Q: The target is a CAP domain-containing protein from Saccharopolyspora, possibly just one domain of it: MAVPLALLCAGSPLLAAQKPSPEQRILELTNAERARAGCPALRLNRDLSEAAAGHSADMAHQDFFEHSGSDGRTPAERARSAGFPSDYVGENIAAGGETADETFRQWMAAEPHRDNILDCAFTDLGVGHAATPYSHYRHYWTQELGRP

The starting binder is this nanobody: EVQLVESGGGLVQPGGSLRLSCAASGVTGDIILAGWFRQAPGKGREFVATHRTGRYADRTNYADSVKGRFTISRDNAGNSVYLQMNSLRAEDTAVYYCLFIERDPVYDGDEDRYWGQGTQVTVSS

Co-folded model of the target and the binder:
């Protein structure tokens, strides 16, 4: 009842002990590869993550694996709809991997995906993941890369 | 190169019906999505309806504003797409564009997008 300032100190150690989210893990892995290539680090972008989450859910629930959405929109159009301020957007998608680490390995194994990750012009990142047992691959991941 | 021709637009009173058609020629690969978009004056192009060829079954999707009133369909060959528009309202007034997405038969993972020139639908009270 009596000491409001003591509550502020408890928050910081809790964040340090938590496992990273899949989004944070993809950011860590992406930035490690970008640092090795001499590219600037990306920062998480809420609008790109919203677009990425929406596309992963679309692919999982509509059971398809394509960049074009069920409504025909491109990655850049999805990013704009979520509030991203530019059309400078690249996208990697993956299916089947249950974890961020498996998914990132899939992307780095193929040159087109790797080229997106290592494009030094990008500054922002969003990540989405969705899963359903009623889809062919069960797990669907989307990485949105952007420059405002 | 794929070329699209829309038809079936026109002037109709509220509550009326129209049927739009879009025929594709020059298709050399698989059409994975066919659909309709619309653009009212001063607004951006908005999604209306799509038909996607799926691994297990074909899927249709509709904008909330048209659900229950509009029906998308494709012919057996998949090179024509139709939009049956019932219970039309003034807010449906727009230029309607068809979209076809063809999977590139040469470049794995590439998608080629083709737009029609548009057909005007006017719903006037």
């Amino acid at each position: 009842m009596a000491v409001p300032l003591a509550l502020l100190c408890a928050g910081s150690p809790l964040l340090a002990a938590q496992k990273p989210s899949p989004e944070q893990r993809i950011l860590e892995l992406t930035n490690a590869e970008r640092a090795r290539a001499g590219c600037p680090a990306l920062r998480l972008n809420r609008d790109l993550s919203e677009a990425a989450a929406g596309h992963s859910a679309d692919m999982a629930h509509q059971d398809f694996f394509e960049h074009s959405g069920s409504d025909g929109r491109t990655p850049a159009e999805r990013a704009r709809s979520a509030g991203f301020p530019s059309d400078y957007v690249g996208e990697n998608i993956a299916a089947g991997g249950e974890t961020a680490d498996e998914t990132f390995r899939q992307w780095m194994a193929a040159e087109p995906h790797r080229d997106n990750i290592l494009d030094c012009a990008f500054t922002d990142l969003g990540v989405g993941h969705a899963a359903t047992p009623y889809s062919h691959y069960r797990h669907y991941w989307t990485q949105e890369l952007g420059r405002p | 190169e794929v070329q699209l021709v829309e038809s079936g637009g026109g002037l109709v009173q509220p509550g009326g019906s129209l049927r739009l058609s879009c025929a594709a020629s020059g298709v050399t690969g698989d059409i994975i999505l066919a659909g309709w978009f619309r653009q009212a004056p001063g607004k951006g192009r908005e999604f209306v309806a799509t038909h996607r060829t799926g691994r297990y079954a074909d899927r249709t999707n509709y904008a909330d504003s048209v659900k229950g009133r509009f029906t998308i369909s494709r012919d057996n060959a998949g090179n024509s797409v139709y939009l049956q528009m019932n219970s039309l309202r003034a807010e449906d007034t727009a230029v309607y564009y068809c979209l076809f997405i063809e999977r590139d038969p040469v470049y794995d993972g590439d998608e080629d997008r083709y737009w029609g020139q548009g057909t005007q639908v006017t719903v006037s009270s």

Where do they meet?

A: Mainly along a target loop from D63 to T74, with nearby helix residues such as Q62, P112 and H113, and loop residues H136 and Y137. The site mixes acids, aromatic rings and small serines and glycines. Numbering is sequential along each chain, without an antibody scheme. Every structure and outcome here is computed, and none is measured. Each round mutates the nanobody and is compared with the best design so far, the reference.

Q: How does predicted affinity change with Y56R, in CDR2?

A: It holds about steady. Y56 lies against the target's H136 and hydrogen bonds to it, while arginine finds no lasting partner. That contact appears dispensable, and the reference is unchanged.

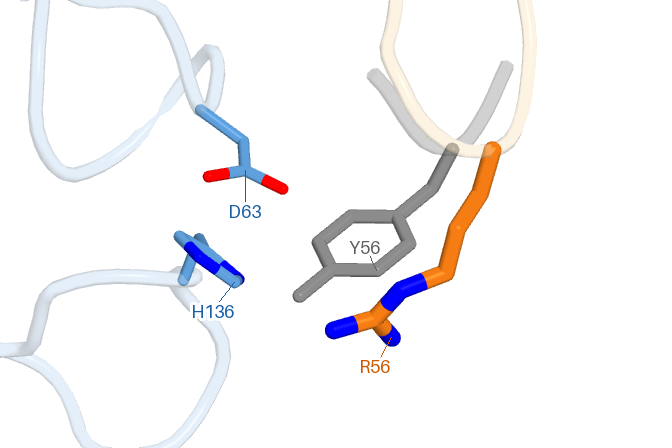
Y56R near target D63 and H136, with the old side chain gray, the new one orange and target residues blue. Dashes in these pictures mark polar contacts in a single prediction; only those that persist from model to model count as bonds in the text.

Q: Should I worry about L33T, in CDR1?

A: Yes, binding is predicted to worsen sharply. L33 rests against the target's G72, and with threonine the complex cannot be modelled reliably. A shorter, more polar side chain may fail to cover the backbone that glycine leaves exposed.

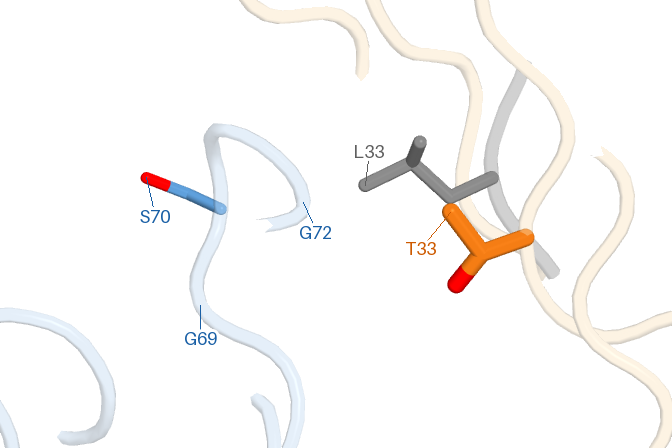
L33T beside target G69, S70 and G72.

Q: Give me a call on I32K, R55F and R113N together: keep, cut or indifferent?

A: Cut; predicted binding is far worse. In the reference, I32 leans on the target's E66, and R55 touches H136 and hydrogen bonds to Y137. R113, in CDR3, hydrogen bonds to S68 and the G72 backbone while lying against T74. The variant has no dependable placement, and the blame cannot be divided among the mutations.

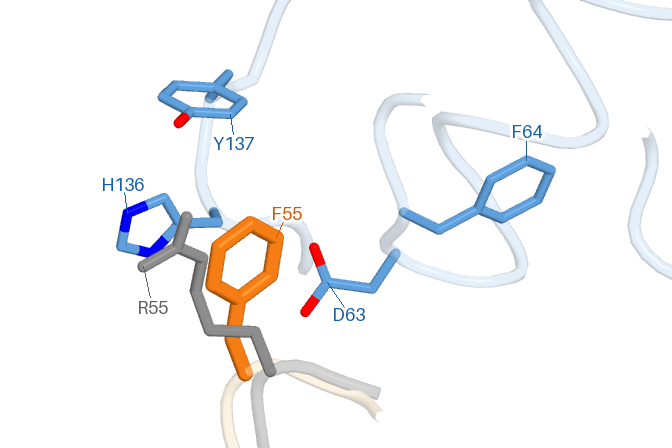
R55F with target D63, F64, H136 and Y137.

Q: Is R113I alone a gain, a loss or neutral?

A: A large predicted loss, leaving the binding geometry uncertain. Isoleucine has neither arginine's reach nor its hydrogen bond donors, so the links to the target's S68 and G72 probably matter a good deal.

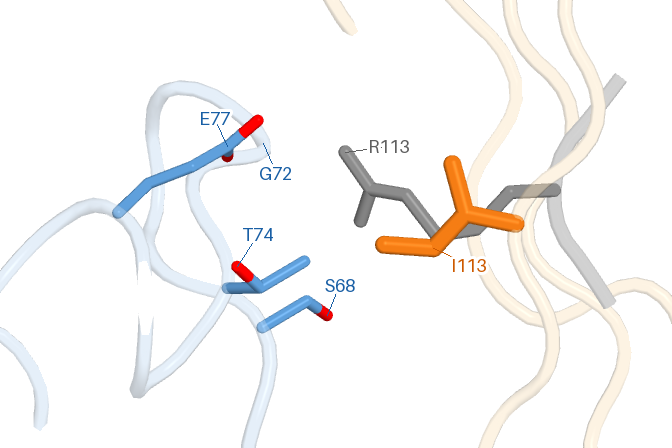
R113I facing target S68, G72, T74 and E77.

Q: Is the combination of T50N, I101P and R113K likely to harm binding?

A: Yes, severely in the prediction, and no trustworthy arrangement emerges. T50, in CDR2, normally hydrogen bonds to the target's S70 backbone and sits against D71, while I101, in CDR3, only grazes S68 and G72. Lysine preserves the charge at 113 but lacks arginine's broad bonding group, and proline could distort CDR3. Any of the mutations might be responsible.

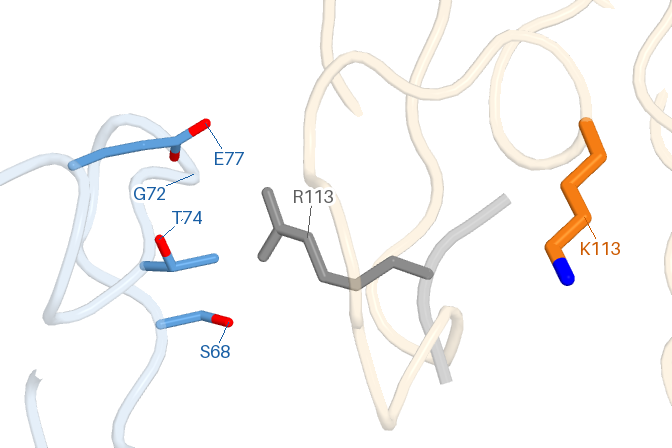
R113K, laid onto the earlier design's pose, with target S68, G72, T74 and E77.

Q: What happens to predicted affinity with R55E, I101Y and R113H?

A: It falls. Y101 gains a closer fit to the target's S68 and G72, with a hydrogen bond to the G72 backbone. However, E55 merely brushes Y137, and H113 gives up arginine's hydrogen bonds and only skims T74. Elsewhere, the binder's R59 forms a salt bridge with D63, R52 adds a bond to S68, and N61 switches from Q62 to S70. The new contacts apparently do not repay the losses, though no mutation is isolated.

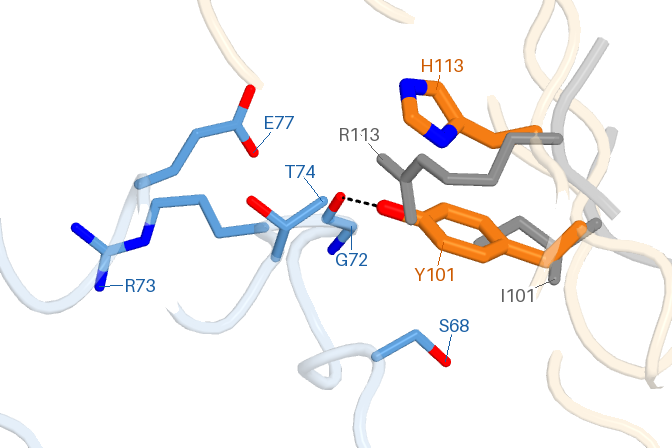
I101Y and R113H among target S68, G72, R73, T74 and E77.

Q: I'm worried about R52S, in CDR2. Should I be?

A: Yes, binding is predicted to suffer badly. R52 lies against the target's F64 and hydrogen bonds to the backbone of S68 and G69. Serine is probably too short to span them, and the model no longer settles on a convincing complex.

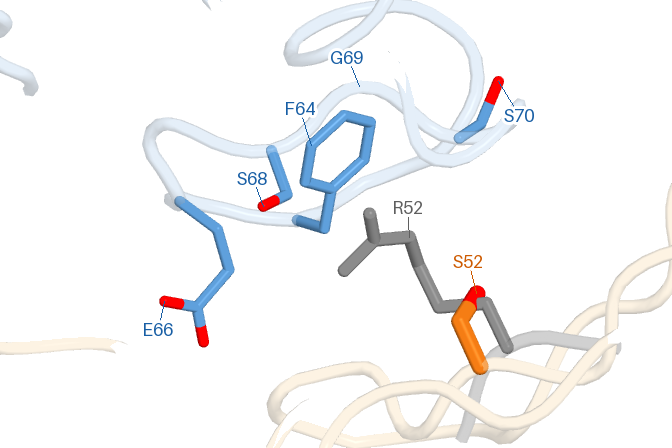
R52S with target F64, E66, S68, G69 and S70.

Q: What is your call on L99Y, at the base of CDR3?

A: Cut; predicted binding drops steeply, and the nanobody's placement becomes unclear. L99 makes only glancing contact with the target's G72, so lost contacts explain little. Tyrosine's bulk and hydroxyl may fit poorly here. The starting design remains the reference.

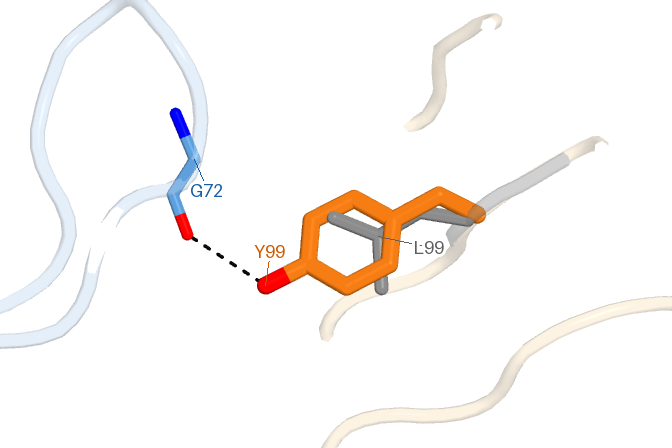
L99Y next to target G72.

Q: How would you label I32S, Y56S and V106Y together?

A: A predicted gain. S32 hydrogen bonds to the target's E66, which isoleucine only leaned on, and the binder's R52 gains a salt bridge to that same acid. S56 loses the H136 contact, and CDR3 position 106 has no consistent partner before or after. Better polar pairing around E66 is a plausible cause, but the credit belongs to the set. All three carry forward into the new reference.

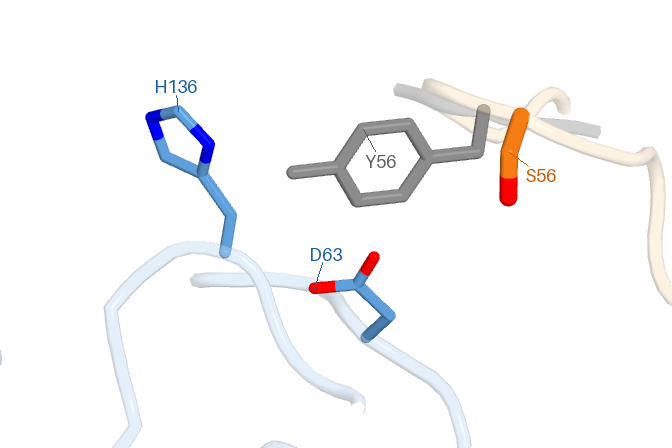
Y56S near target D63 and H136.

Q: Is L33Y likely to be harmful?

A: Yes, predicted binding is much weaker, with no reliable bound structure. In this reference, L33 lightly touches the target's G69, S70 and G72. A large ring may crowd that turn. Since threonine also fares badly, leucine's size and shape seem to matter.

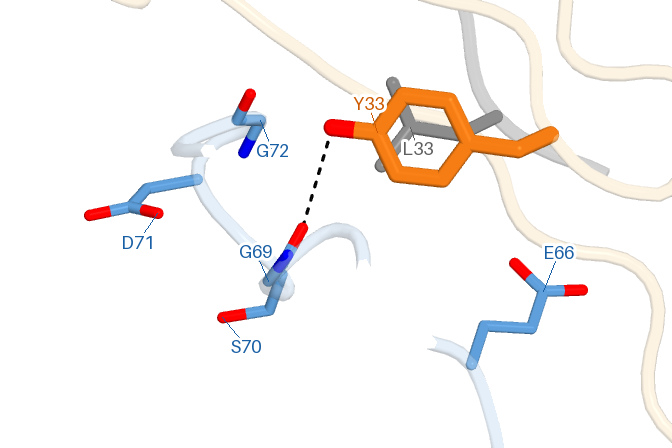
L33Y beside target E66, G69, S70, D71 and G72.

Q: Describe the change in predicted affinity from R55I, in CDR2.

A: It rises. Arginine here now contacts only the target's H136, whereas isoleucine nestles among D63, F64, H136 and Y137. The binder's S56 also gains a hydrogen bond to D63. A compact hydrophobic side chain seems to suit this largely aromatic patch, and I55 joins the reference.

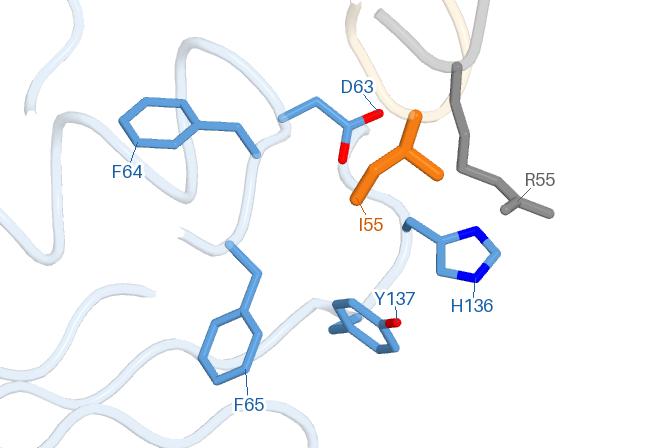
R55I among target D63, F64, F65, H136 and Y137.

Q: Should I be concerned about I101V?

A: No, it is predicted to enhance binding. Both side chains just graze the target's S68, so the contacts do not explain the improvement. V101 is carried forward.

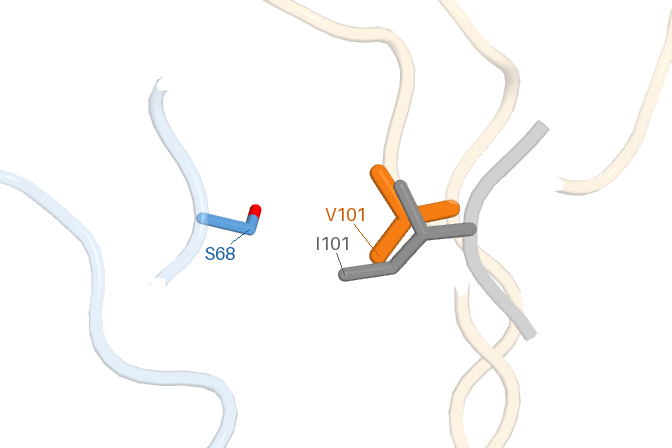
I101V near target S68.

Q: Keep, cut or indifferent on R52L?

A: Cut; modelled binding worsens. Leucine still meets the target's F64 and also touches S70, but it cannot supply the E66 salt bridge or the backbone bonds to S68 and G69. The binder's S32 also loses its bond to E66, and E111 its bond to H67. Despite some new contacts, including one from Y106 to the target's H113, nonpolar bulk seems a poor substitute for this network.

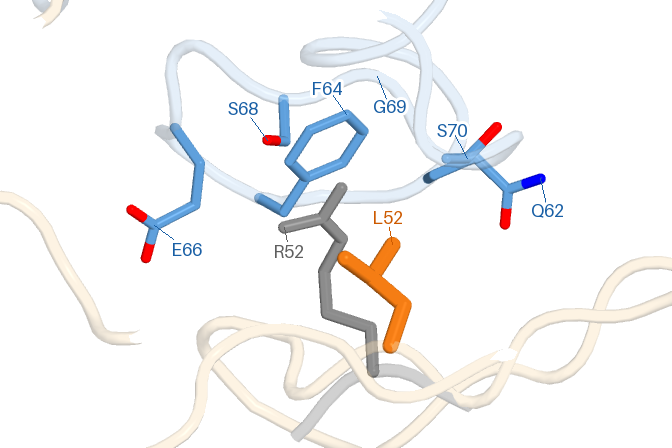
R52L with target Q62, F64, E66, S68, G69 and S70.

Q: And R52K: gain, loss or neutral?

A: A predicted loss. Lysine keeps the salt bridge to the target's E66 and lies against F64, G69 and S70, but the backbone hydrogen bonds disappear. Charge alone therefore looks insufficient. Arginine's guanidinium can serve several acceptors at once, which may be why serine, leucine and lysine all fall short.

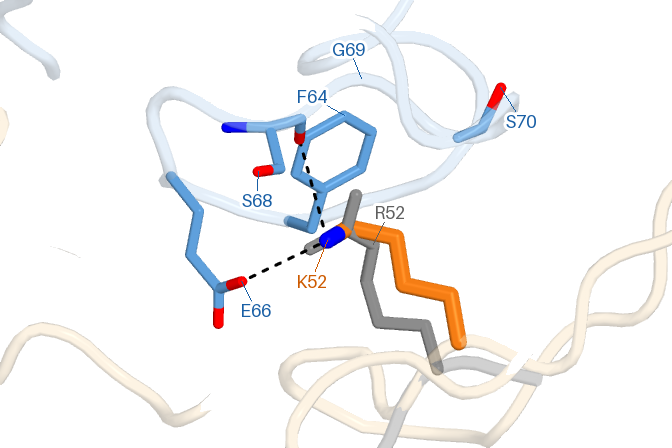
R52K with target F64, E66, S68, G69 and S70.

Q: Is S32N likely to hurt?

A: No, it is predicted to be about neutral. Asparagine hydrogen bonds to the target's E66 as serine does, suggesting either small donor serves. A salt bridge appears between the binder's R45 and the target's E77 without clear benefit, and S32 stays.

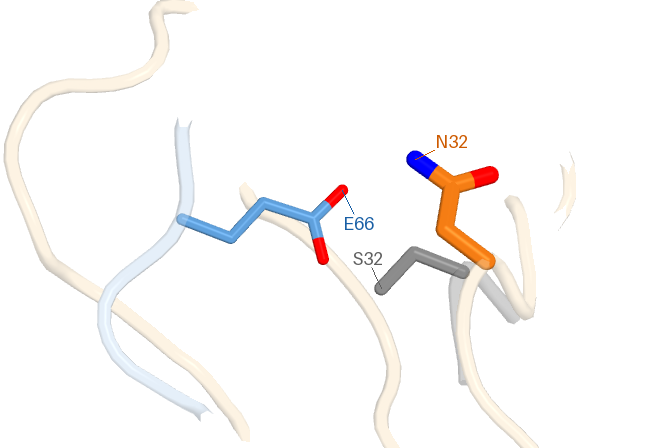
S32N facing target E66.

Q: What do G54R, S56T and L99F together do to predicted affinity?

A: It falls. In CDR2, R54 hydrogen bonds to the backbone of the target's D63, which glycine hardly reached, but T56 drops serine's bond to that residue. F99 sits more firmly against G72. Elsewhere, I55 loses H136, R113 loses T74, and N61 trades its Q62 bond for contact with S70. This suggests a shifted interface, with no single mutation clearly responsible.

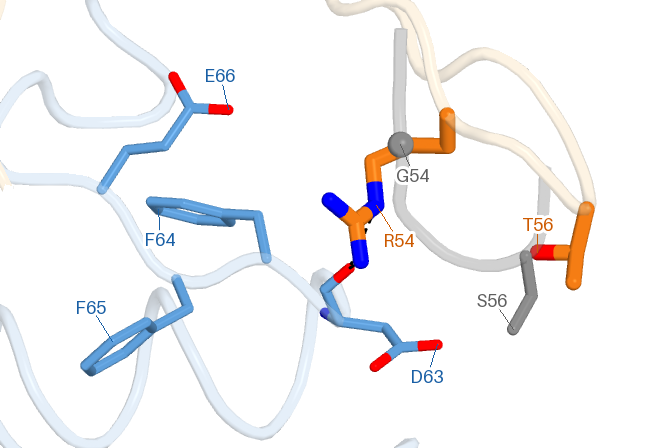
G54R and S56T beside target D63, F64, F65 and E66.

Q: Should S56E worry me?

A: No, predicted binding is essentially unchanged. Glutamate exchanges serine's hydrogen bond to the target's D63 for one to H136. As with Y56R, the position looks tolerant, and the reference keeps S56.

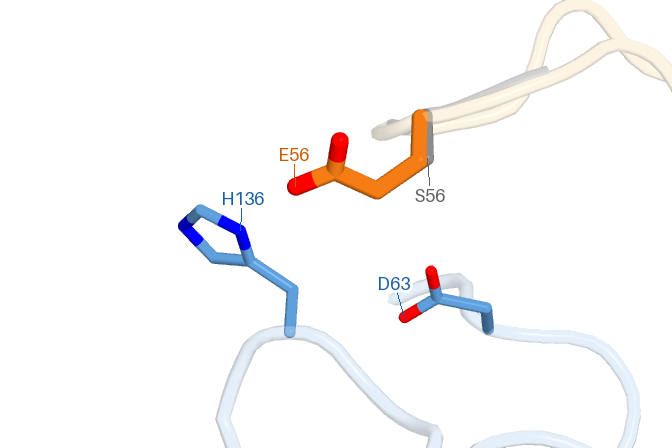
S56E near target D63 and H136.

Q: Which design is best overall?

A: The one carrying I32S, R55I, Y56S, I101V and V106Y. It has a confidently modelled interface and is predicted to bind far better than the start: EVQLVESGGGLVQPGGSLRLSCAASGVTGDISLAGWFRQAPGKGREFVATHRTGISADRTNYADSVKGRFTISRDNAGNSVYLQMNSLRAEDTAVYYCLFVERDPYYDGDEDRYWGQGTQVTVSS

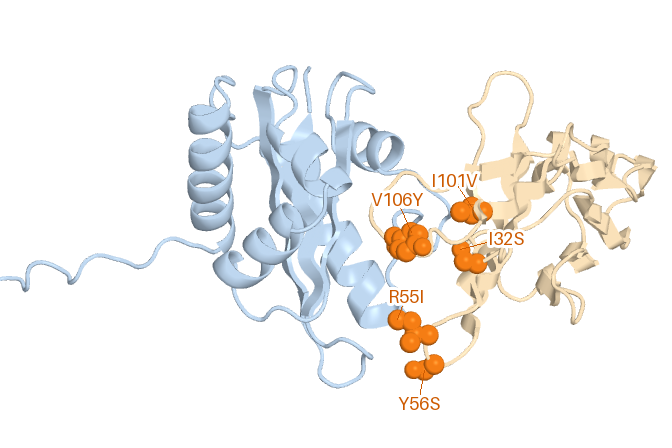
The final complex, with the target pale blue, the binder pale orange and side chains that differ from the start as orange spheres.

Q: What does this target want from a binder?

A: The predictions favor arginines at binder positions 52 and 113, donating hydrogen bonds to the target's loop around S68, G69 and G72. They favor isoleucine at 55 against F64, H136 and Y137, leucine at 33, and valine over isoleucine at 101. The target's E66 is met by R52, R103 and a small donor at 32, either serine or asparagine. Position 56 accepts varied side chains.

Other modelled binder contacts are not tested individually. F37 meets G72, F47 and T50 meet D71, and N61 bonds to Q62. In CDR3, Y107 engages F65 and H113, D108 touches P112, and E111 bonds to H67 and S68 despite lying near the like-charged E66.

The predictions argue against replacing either key arginine, even with lysine at 52, and against threonine or tyrosine at 33 or tyrosine at 99. They favor preserving the hydrogen bonds to the target's loop over adding contacts at their expense.